# Side-chain changes in a minibinder against an MSMEG_0570 family protein

The target was an MSMEG_0570 family nitrogen starvation response protein from Actinomycetes, or possibly one domain of it. Its binding site was made largely of loops and neighbouring helical residues, offering aromatic rings, positive charges and exposed backbone.

Target sequence: MPEMTMTVRWPDGREQECYSPSLVLHDYLAPGSYPVAEFERRSLQALEVASARVKEKFGFACTSAAATAAQIRHAAARYAPADAVTVVRLWPPLPGAAR

Starting binder, 94 residues: SLSQKILRRFARILLEIVKEMEPLEKDEDAMFLFSVIKHELRNIKYPSSSFLISVVRALLNYLQFKKEAGEEHPIYDRAHIIISRILKILEENN

Modelled complex:
Amino acid sequence: MPEMTMTVRWPDGREQECYSPSLVLHDYLAPGSYPVAEFERRSLQALEVASARVKEKFGFACTSAAATAAQIRHAAARYAPADAVTVVRLWPPLPGAAR
Amino acid sequence: SLSQKILRRFARILLEIVKEMEPLEKDEDAMFLFSVIKHELRNIKYPSSSFLISVVRALLNYLQFKKEAGEEHPIYDRAHIIISRILKILEENN
Repeated sequence: MPEMTMTVRWPDGREQECYSPSLVLHDYLAPGSYPVAEFERRSLQALEVASARVKEKFGFACTSAAATAAQIRHAAARYAPADAVTVVRLWPPLPGAAR
Repeated sequence: SLSQKILRRFARILLEIVKEMEPLEKDEDAMFLFSVIKHELRNIKYPSSSFLISVVRALLNYLQFKKEAGEEHPIYDRAHIIISRILKILEENN
């Protein structure tokens, strides 16, 4: 599973690149528009699931996943929960999905 | 305590070991572990002994997992020796 990035456009037009250590974000998000609160919820859930599996299996706390979660929480706090945030891109695509 | 030059050298060695093992791996959890460790080792300017111990222990757990699964490769044997030696040095100076 390669690393991935997510490109997010916040309600005021600011773009942000979010790092994920795995393709797990694809399980929770797709390109498109979300309420800020829903985007935040889905993003944090994805990062928590992946981090918990690695910690349970190998005993390693994923500080980079925690850093991305904090980055998203901090950015989301600038906007109203119902404002629209756009997931512009999830890269790389899931194998076989980019047809 | 260990100098920052020594700690950064250990971080570099561990990064190279992960890079060698990663292409052999297909397990999603192990690939995730390697991605996280690679990212953190590449970006850390001042690694602490405790951070490096956490990396070393996770990699030793991974190698034990491969051993119990009957997976053999010369890279795993070399990695085990190097990582175990780094752990001993880190623990003796902590």

The binder initially met the site mainly through its second and third helices. Its Leu33, Val36 and Ile37 lay against target Phe60, its Asp27 and Asp29 formed salt bridges with target Lys57, and its Glu40 hydrogen-bonded to the backbone of target Thr63 and Ser64. All structures and effects on binding described here were computed, so they are plausible estimates and not measurements. Each mutant was made from the running best and compared with it.

1. L33M, in the binder's second helix, was predicted to be damaging. Leu33 had rested against target Val54, Phe58 and Phe60, whereas the methionine version could not be placed with confidence. Leucine may have fitted that hydrophobic patch better in this arrangement, and the starting design remained the running best.

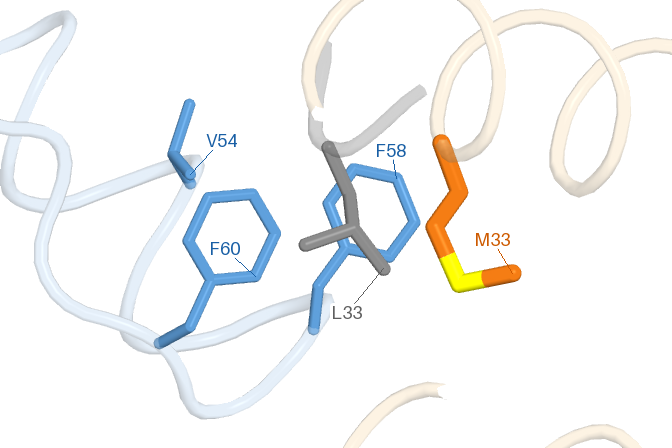
The L33M change beside target Val54, Phe58 and Phe60, with the old side chain in gray, the new one in orange and target residues in blue. Here and below, any dashes link polar atoms that lie close in one sampled model; only those that persist from model to model count as bonds in the text.

2. F32W with E71I was predicted to boost binding, and became the running best. Binder Phe32 had touched target Pro21, Ser22, Ala50, Ser51, Val54 and Cys62. The pose shifted, and tryptophan met target Pro2, Ser22 and Phe58 while hydrogen-bonding to the backbone of Pro21, something a phenyl ring cannot do. Binder Ser35 gained a hydrogen bond to target Glu3, and binder Asp27 lost its salt bridge. Loop position 71 made no lasting contact either way, so tryptophan was the likelier cause, though it was not tested alone.

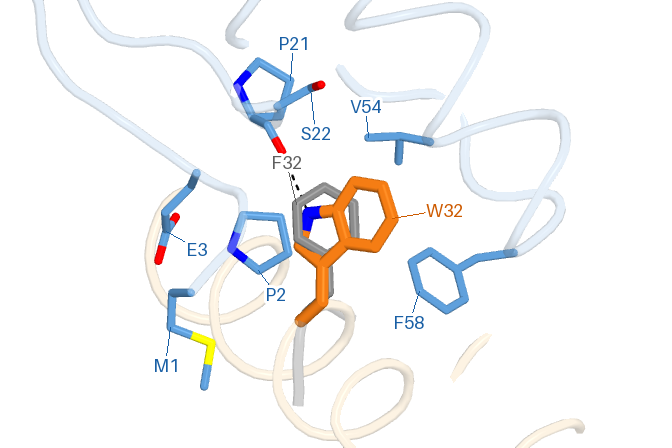
F32W, with the old binder laid onto the new pose, near target Pro2, Pro21, Ser22 and Phe58.

3. E40D gave a better predicted binder and was carried forward. Like glutamate, the aspartate in the second helix hydrogen-bonded to the backbone of target Thr63 and Ser64, but it gave up a further bond to Thr63 and came against Cys62. The shorter acid may have reached the same backbone groups with less flexibility to lose.

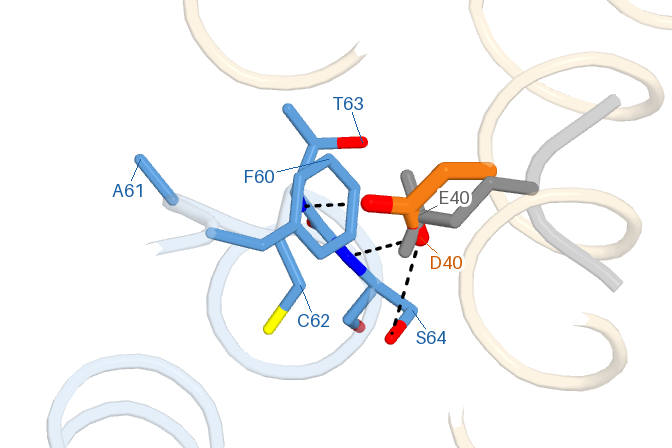
E40D beside the target stretch from Phe60 to Ser64.

4. L33M, tried on this new background, was predicted to be highly advantageous and was kept. Leucine had by now been touching only target Phe58, and methionine did likewise. Elsewhere, binder Trp32 reached target Met1, binder Val36 met target Cys62, and binder His39 hydrogen-bonded to target Ser64, while some contacts with target Phe60 and Ala61 lapsed. The reversal from the first mutant suggested that the shifted pose suited a longer, unbranched side chain.

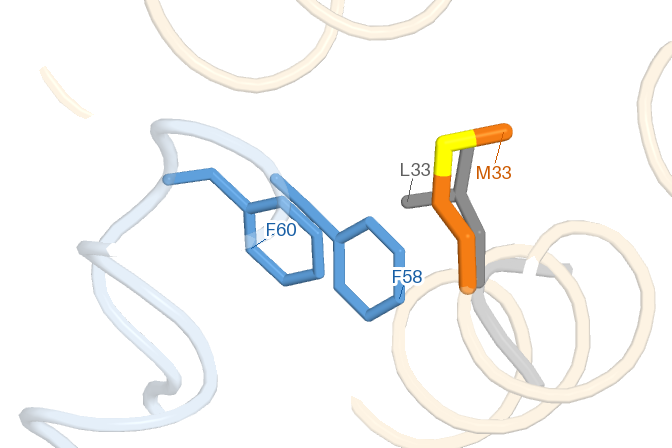
L33M next to target Phe58 and Phe60.

5. M31D with M33V scored far below the running best. Binder Met31 had touched target Met1, and binder Met33 target Phe58, but no reliable complex emerged without them. Either a charge at a hydrophobic contact or a shorter reach toward the ring could have been responsible.

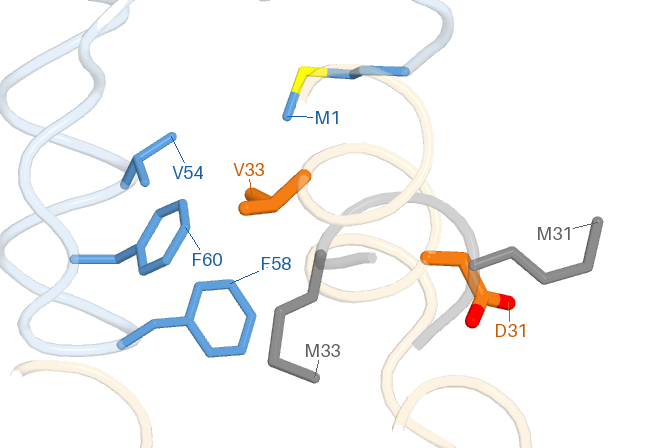
M33V and M31D with target Met1, Val54, Phe58 and Phe60.

6. D29S with W32V was much less likely to bind, by the model. The changes removed the acid that paired with target Lys57 and the ring that spanned target Met1, Pro2 and Phe58, and the binder's placement became uncertain. Neither small replacement could offer the same chemistry, although their effects could not be separated.

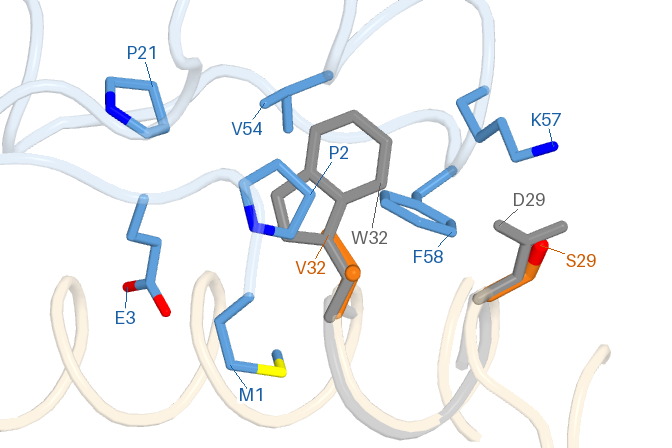
W32V and D29S, with the mutant laid onto the earlier design's pose, near target Met1, Pro2, Lys57 and Phe58.

7. H39R was predicted to diminish binding sharply. In the second helix, histidine had lain against target Tyr19 and hydrogen-bonded to target Ser64. Arginine kept only the Tyr19 contact, and binder Trp32 parted from target Met1. A compact ring seemed better able to bridge the tyrosine and serine than a long, charged chain.

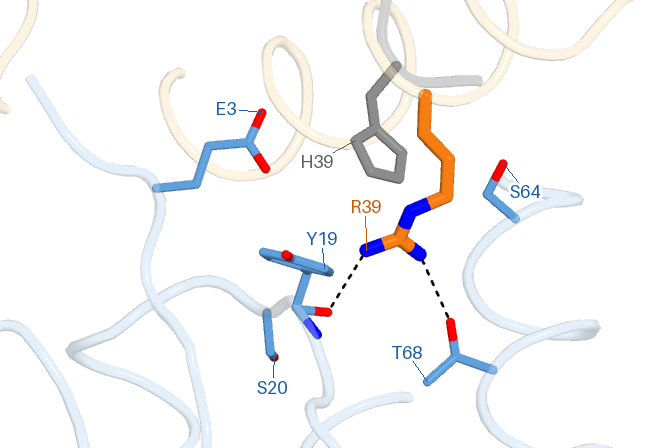
H39R among target Glu3, Tyr19 and Ser64.

8. W32A with I44T made a far poorer predicted binder. Alanine only grazed target Met1 and Phe58 and lacked the bond to the Pro21 backbone, while binder Met31 and Val36 also lost contacts. At loop position 44, threonine hydrogen-bonded to target Thr63, which isoleucine had simply leaned on. Losing the large ring was the more obvious explanation, but the pairing left that unproven.

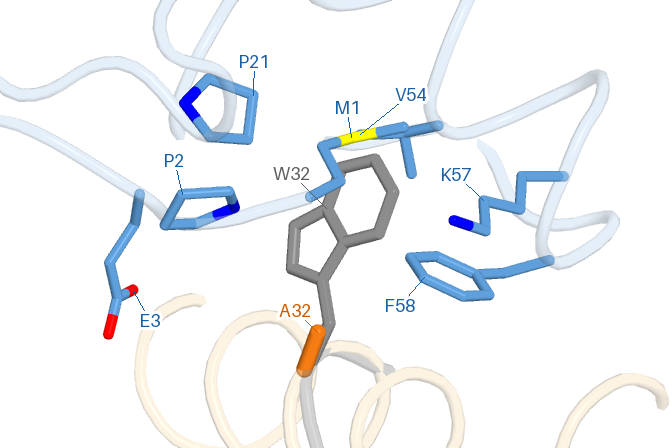
W32A facing target Met1, Pro2, Pro21 and Phe58.

9. I44L was predicted to be tolerated, scoring about level with the running best. Leucine touched target Thr63 as isoleucine had, suggesting that this loop position accepted either shape. Binder Asp40 gained a hydrogen bond to that threonine, and binder Trp32 lost touch with target Met1. The running best retained Ile44.

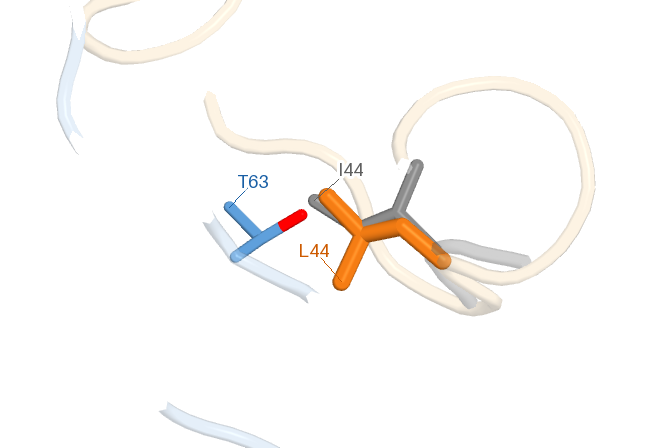
I44L against target Thr63.

10. D40N with A58I was predicted to be severely damaging. Asparagine still bonded to the backbone of target Thr63 and Ser64, and isoleucine in the third helix met target Phe60, which alanine had only brushed. However, binder Trp32 lost target Met1 and binder Val36 lost target Cys62. A neutral amide may have been a weaker partner for the backbone, or the added bulk may have unsettled the fit.

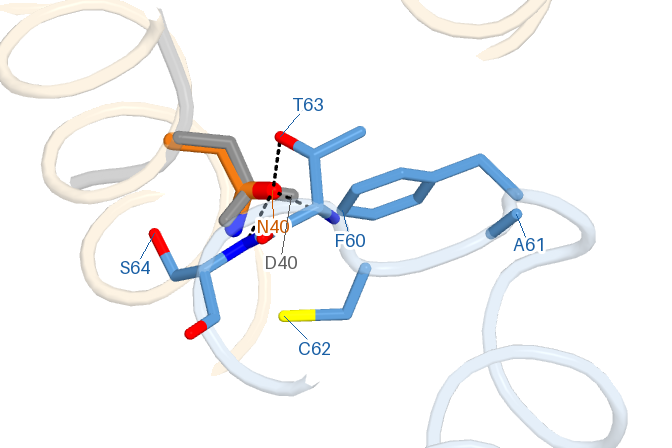
D40N alongside target Phe60, Cys62, Thr63 and Ser64.

11. W32Y scored below the running best. Tyrosine preserved the contacts with target Met1, Pro2 and Phe58 and the bond to the Pro21 backbone, and it also reached Lys57. Binder Val55 came away from target Phe60. These contacts did not clearly explain the decline, though the broader tryptophan ring may have filled the space better.

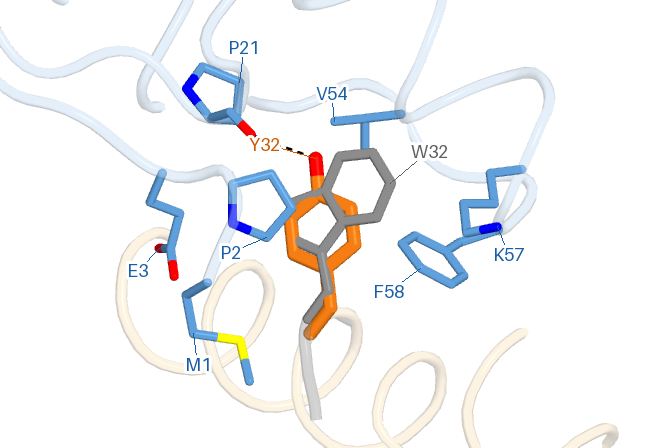
W32Y amid target Met1, Pro2, Pro21, Lys57 and Phe58.

12. D29L with A58L was, by the model, far less likely to bind. The salt bridge from binder position 29 to target Lys57 disappeared, and in a different pose Leu29 lay against target Ala50, Arg53 and Val54. Binder Leu58 reached target Phe60. The new hydrophobic contacts apparently did not make up for the lost arrangement, and neither change could be blamed alone.

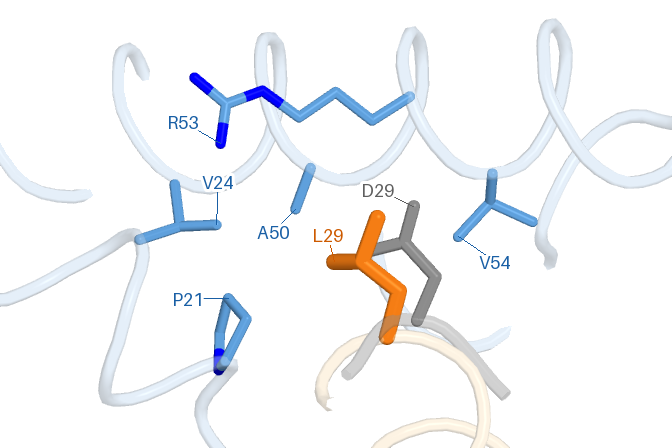
D29L, with the old binder laid onto the new pose, near target Ala50, Arg53 and Val54.

13. M33V alone was predicted to diminish binding greatly. Methionine had reached target Phe58, while valine left the binder without a dependable placement. Valine is short and branches close to the backbone, so it may have compromised both reach and helix stability. This change could have sufficed to explain the fifth mutant, leaving the effect of M31D unknown.

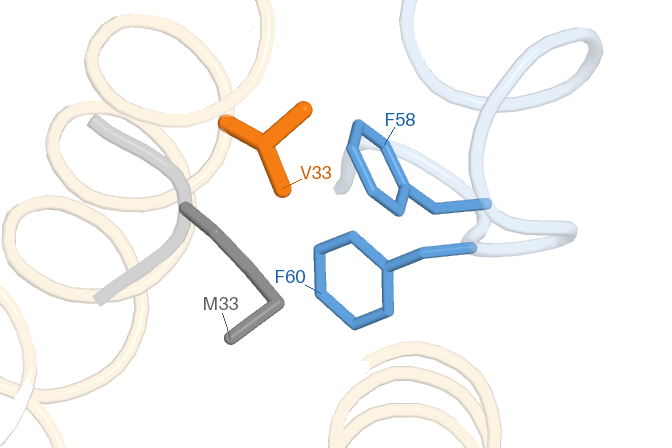
M33V beside target Phe58 and Phe60.

14. D29N yielded a poorer predicted binder. Asparagine stayed against target Lys57 but could not form the salt bridge. Binder Trp32 also lost target Met1, and binder Val55 lost target Phe60. Because the amide is nearly the same size as the acid, the comparison pointed to the value of negative charge here.

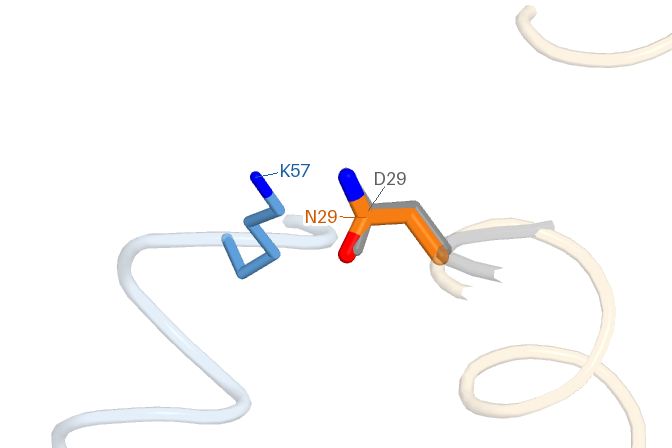
D29N next to target Lys57.

15. D40Q was predicted to be damaging. Aspartate had bonded to the backbone of both target Thr63 and Ser64, whereas glutamine bonded only to Thr63. Binder Val36 and Val55 also lost their respective contacts with target Cys62 and Phe60. The longer, neutral side chain seemed a poorer match for this stretch of backbone.

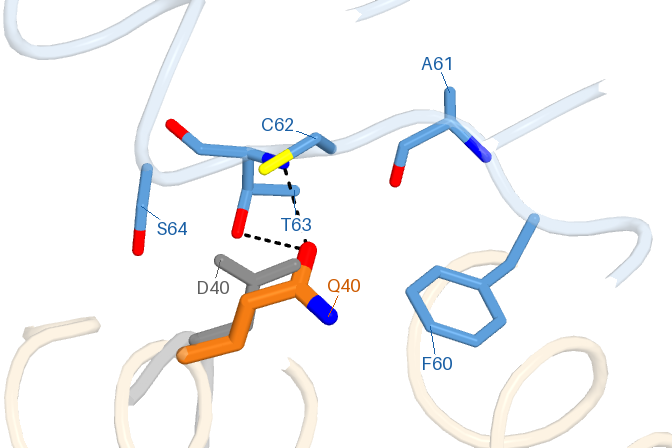
D40Q with target Phe60, Cys62, Thr63 and Ser64.

16. S54E scored above the running best and replaced it. Serine in the third helix had touched target Phe60. Glutamate kept that contact, formed a salt bridge with target Lys55 and hydrogen-bonded to the backbone of target Ala61. Its length and charge probably let it engage polar partners at the edge of the aromatic patch.

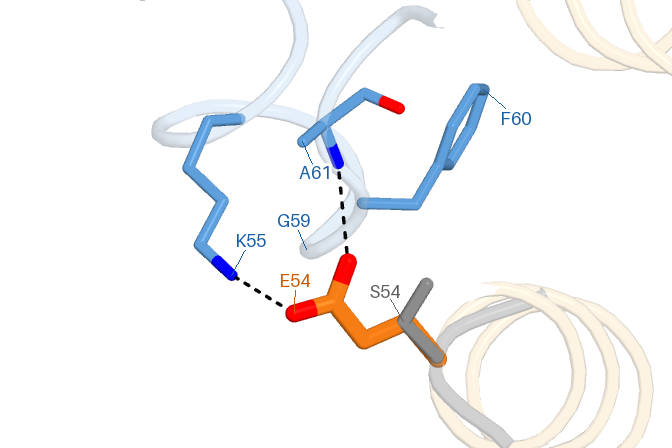
S54E near target Lys55, Phe60 and Ala61.

17. M33I made a much poorer predicted binder. Isoleucine kept the contact with target Phe58 and added Phe60, but binder Val36 lost target Cys62 and binder Val55 lost target Phe60. As with valine, branching near the backbone may have fitted badly, here at the expense of neighbouring contacts.

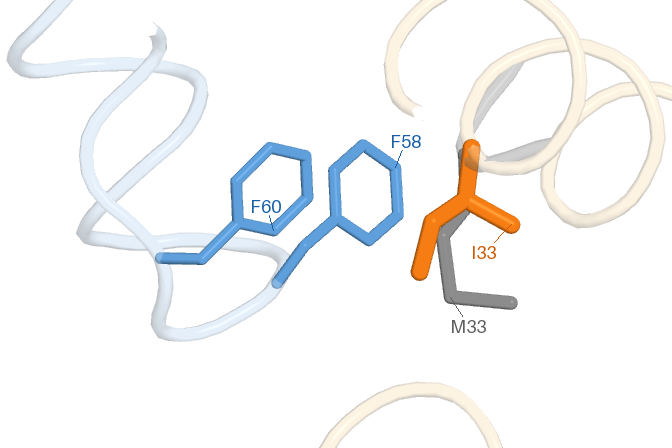
M33I against target Phe58 and Phe60.

18. M31V with H39E was predicted to be very damaging. Binder Met31 had contacted target Met1, and binder His39 had joined target Tyr19 and Ser64, but the mutant gave no trustworthy pose. Losing histidine may have mattered, as it did with arginine, although the shorter side chain at position 31 could also have contributed.

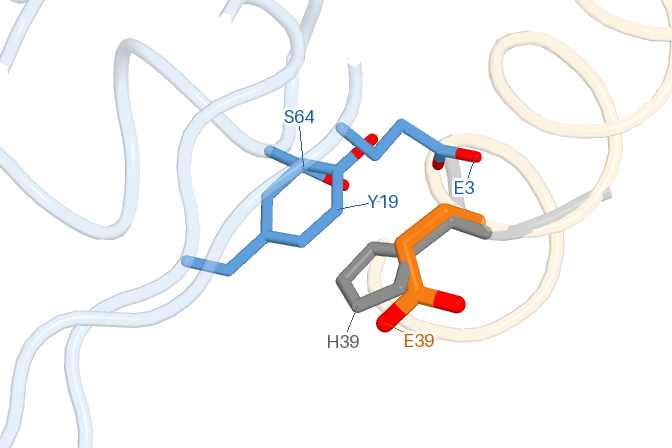
H39E, with the mutant laid onto the earlier design's pose, near target Glu3, Tyr19 and Ser64.

19. D40E, a return to the starting residue, scored far below the running best. Glutamate kept the bonds to the backbone of target Thr63 and Ser64 and added another to Thr63, so its own contacts did not explain the drop. Further along the helix, binder Met31, Trp32 and Val36 lost target Met1, Lys57 and Glu3, respectively, though Trp32 gained a bond to the Met1 backbone. The extra length may have nudged the helix out of its preferred position.

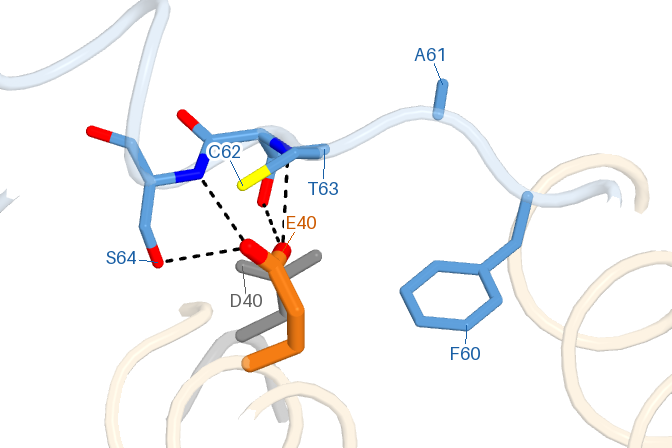
D40E beside target Cys62, Thr63 and Ser64.

The best design overall was the sixteenth mutant, which carried F32W, L33M, E40D, S54E and E71I. It was a far better predicted binder than the starting design, and its interface was modelled with confidence.

Final sequence: SLSQKILRRFARILLEIVKEMEPLEKDEDAMWMFSVIKHDLRNIKYPSSSFLIEVVRALLNYLQFKKEAGIEHPIYDRAHIIISRILKILEENN

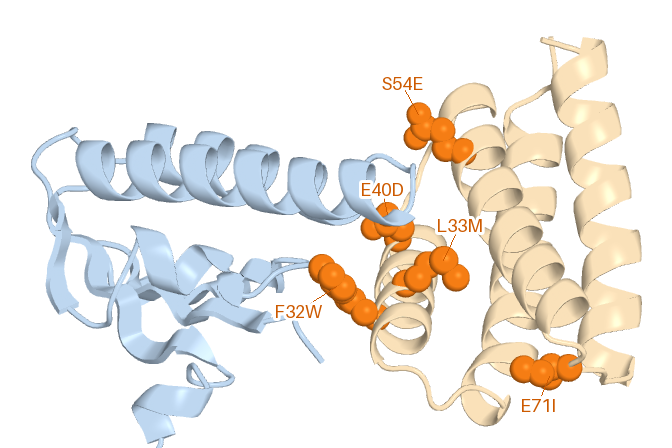
The whole final complex, with the target in pale blue, the binder in pale orange and the side chains that differ from the start as orange spheres.

The predictions favored an interface carried mainly by the binder's second helix. Position 32 did best with tryptophan, a broad aromatic that met target Pro2 and Phe58 and hydrogen-bonded to the Pro21 backbone. In that pose, position 33 preferred unbranched methionine against target Phe58, position 39 histidine between target Tyr19 and Ser64, and position 40 the short acid aspartate at the backbone of target Thr63 and Ser64. Acids at binder positions 29 and 54 were favored opposite target Lys57 and Lys55. Binder Val36, Ile37 and Val55 gave target Phe60 a hydrophobic surround, though they were never varied.

The predictions argued against valine or isoleucine at binder position 33, a smaller side chain at 32, arginine at 39, a longer side chain at 40 and loss of charge at 29. Bulk at binder position 58 and replacements of Met31 appeared only in poorer double mutants, so they remained suspect but unproven. Overall, the model favored side chains whose length and charge suited their partners, and extra contacts at one position often failed to help when others were lost nearby.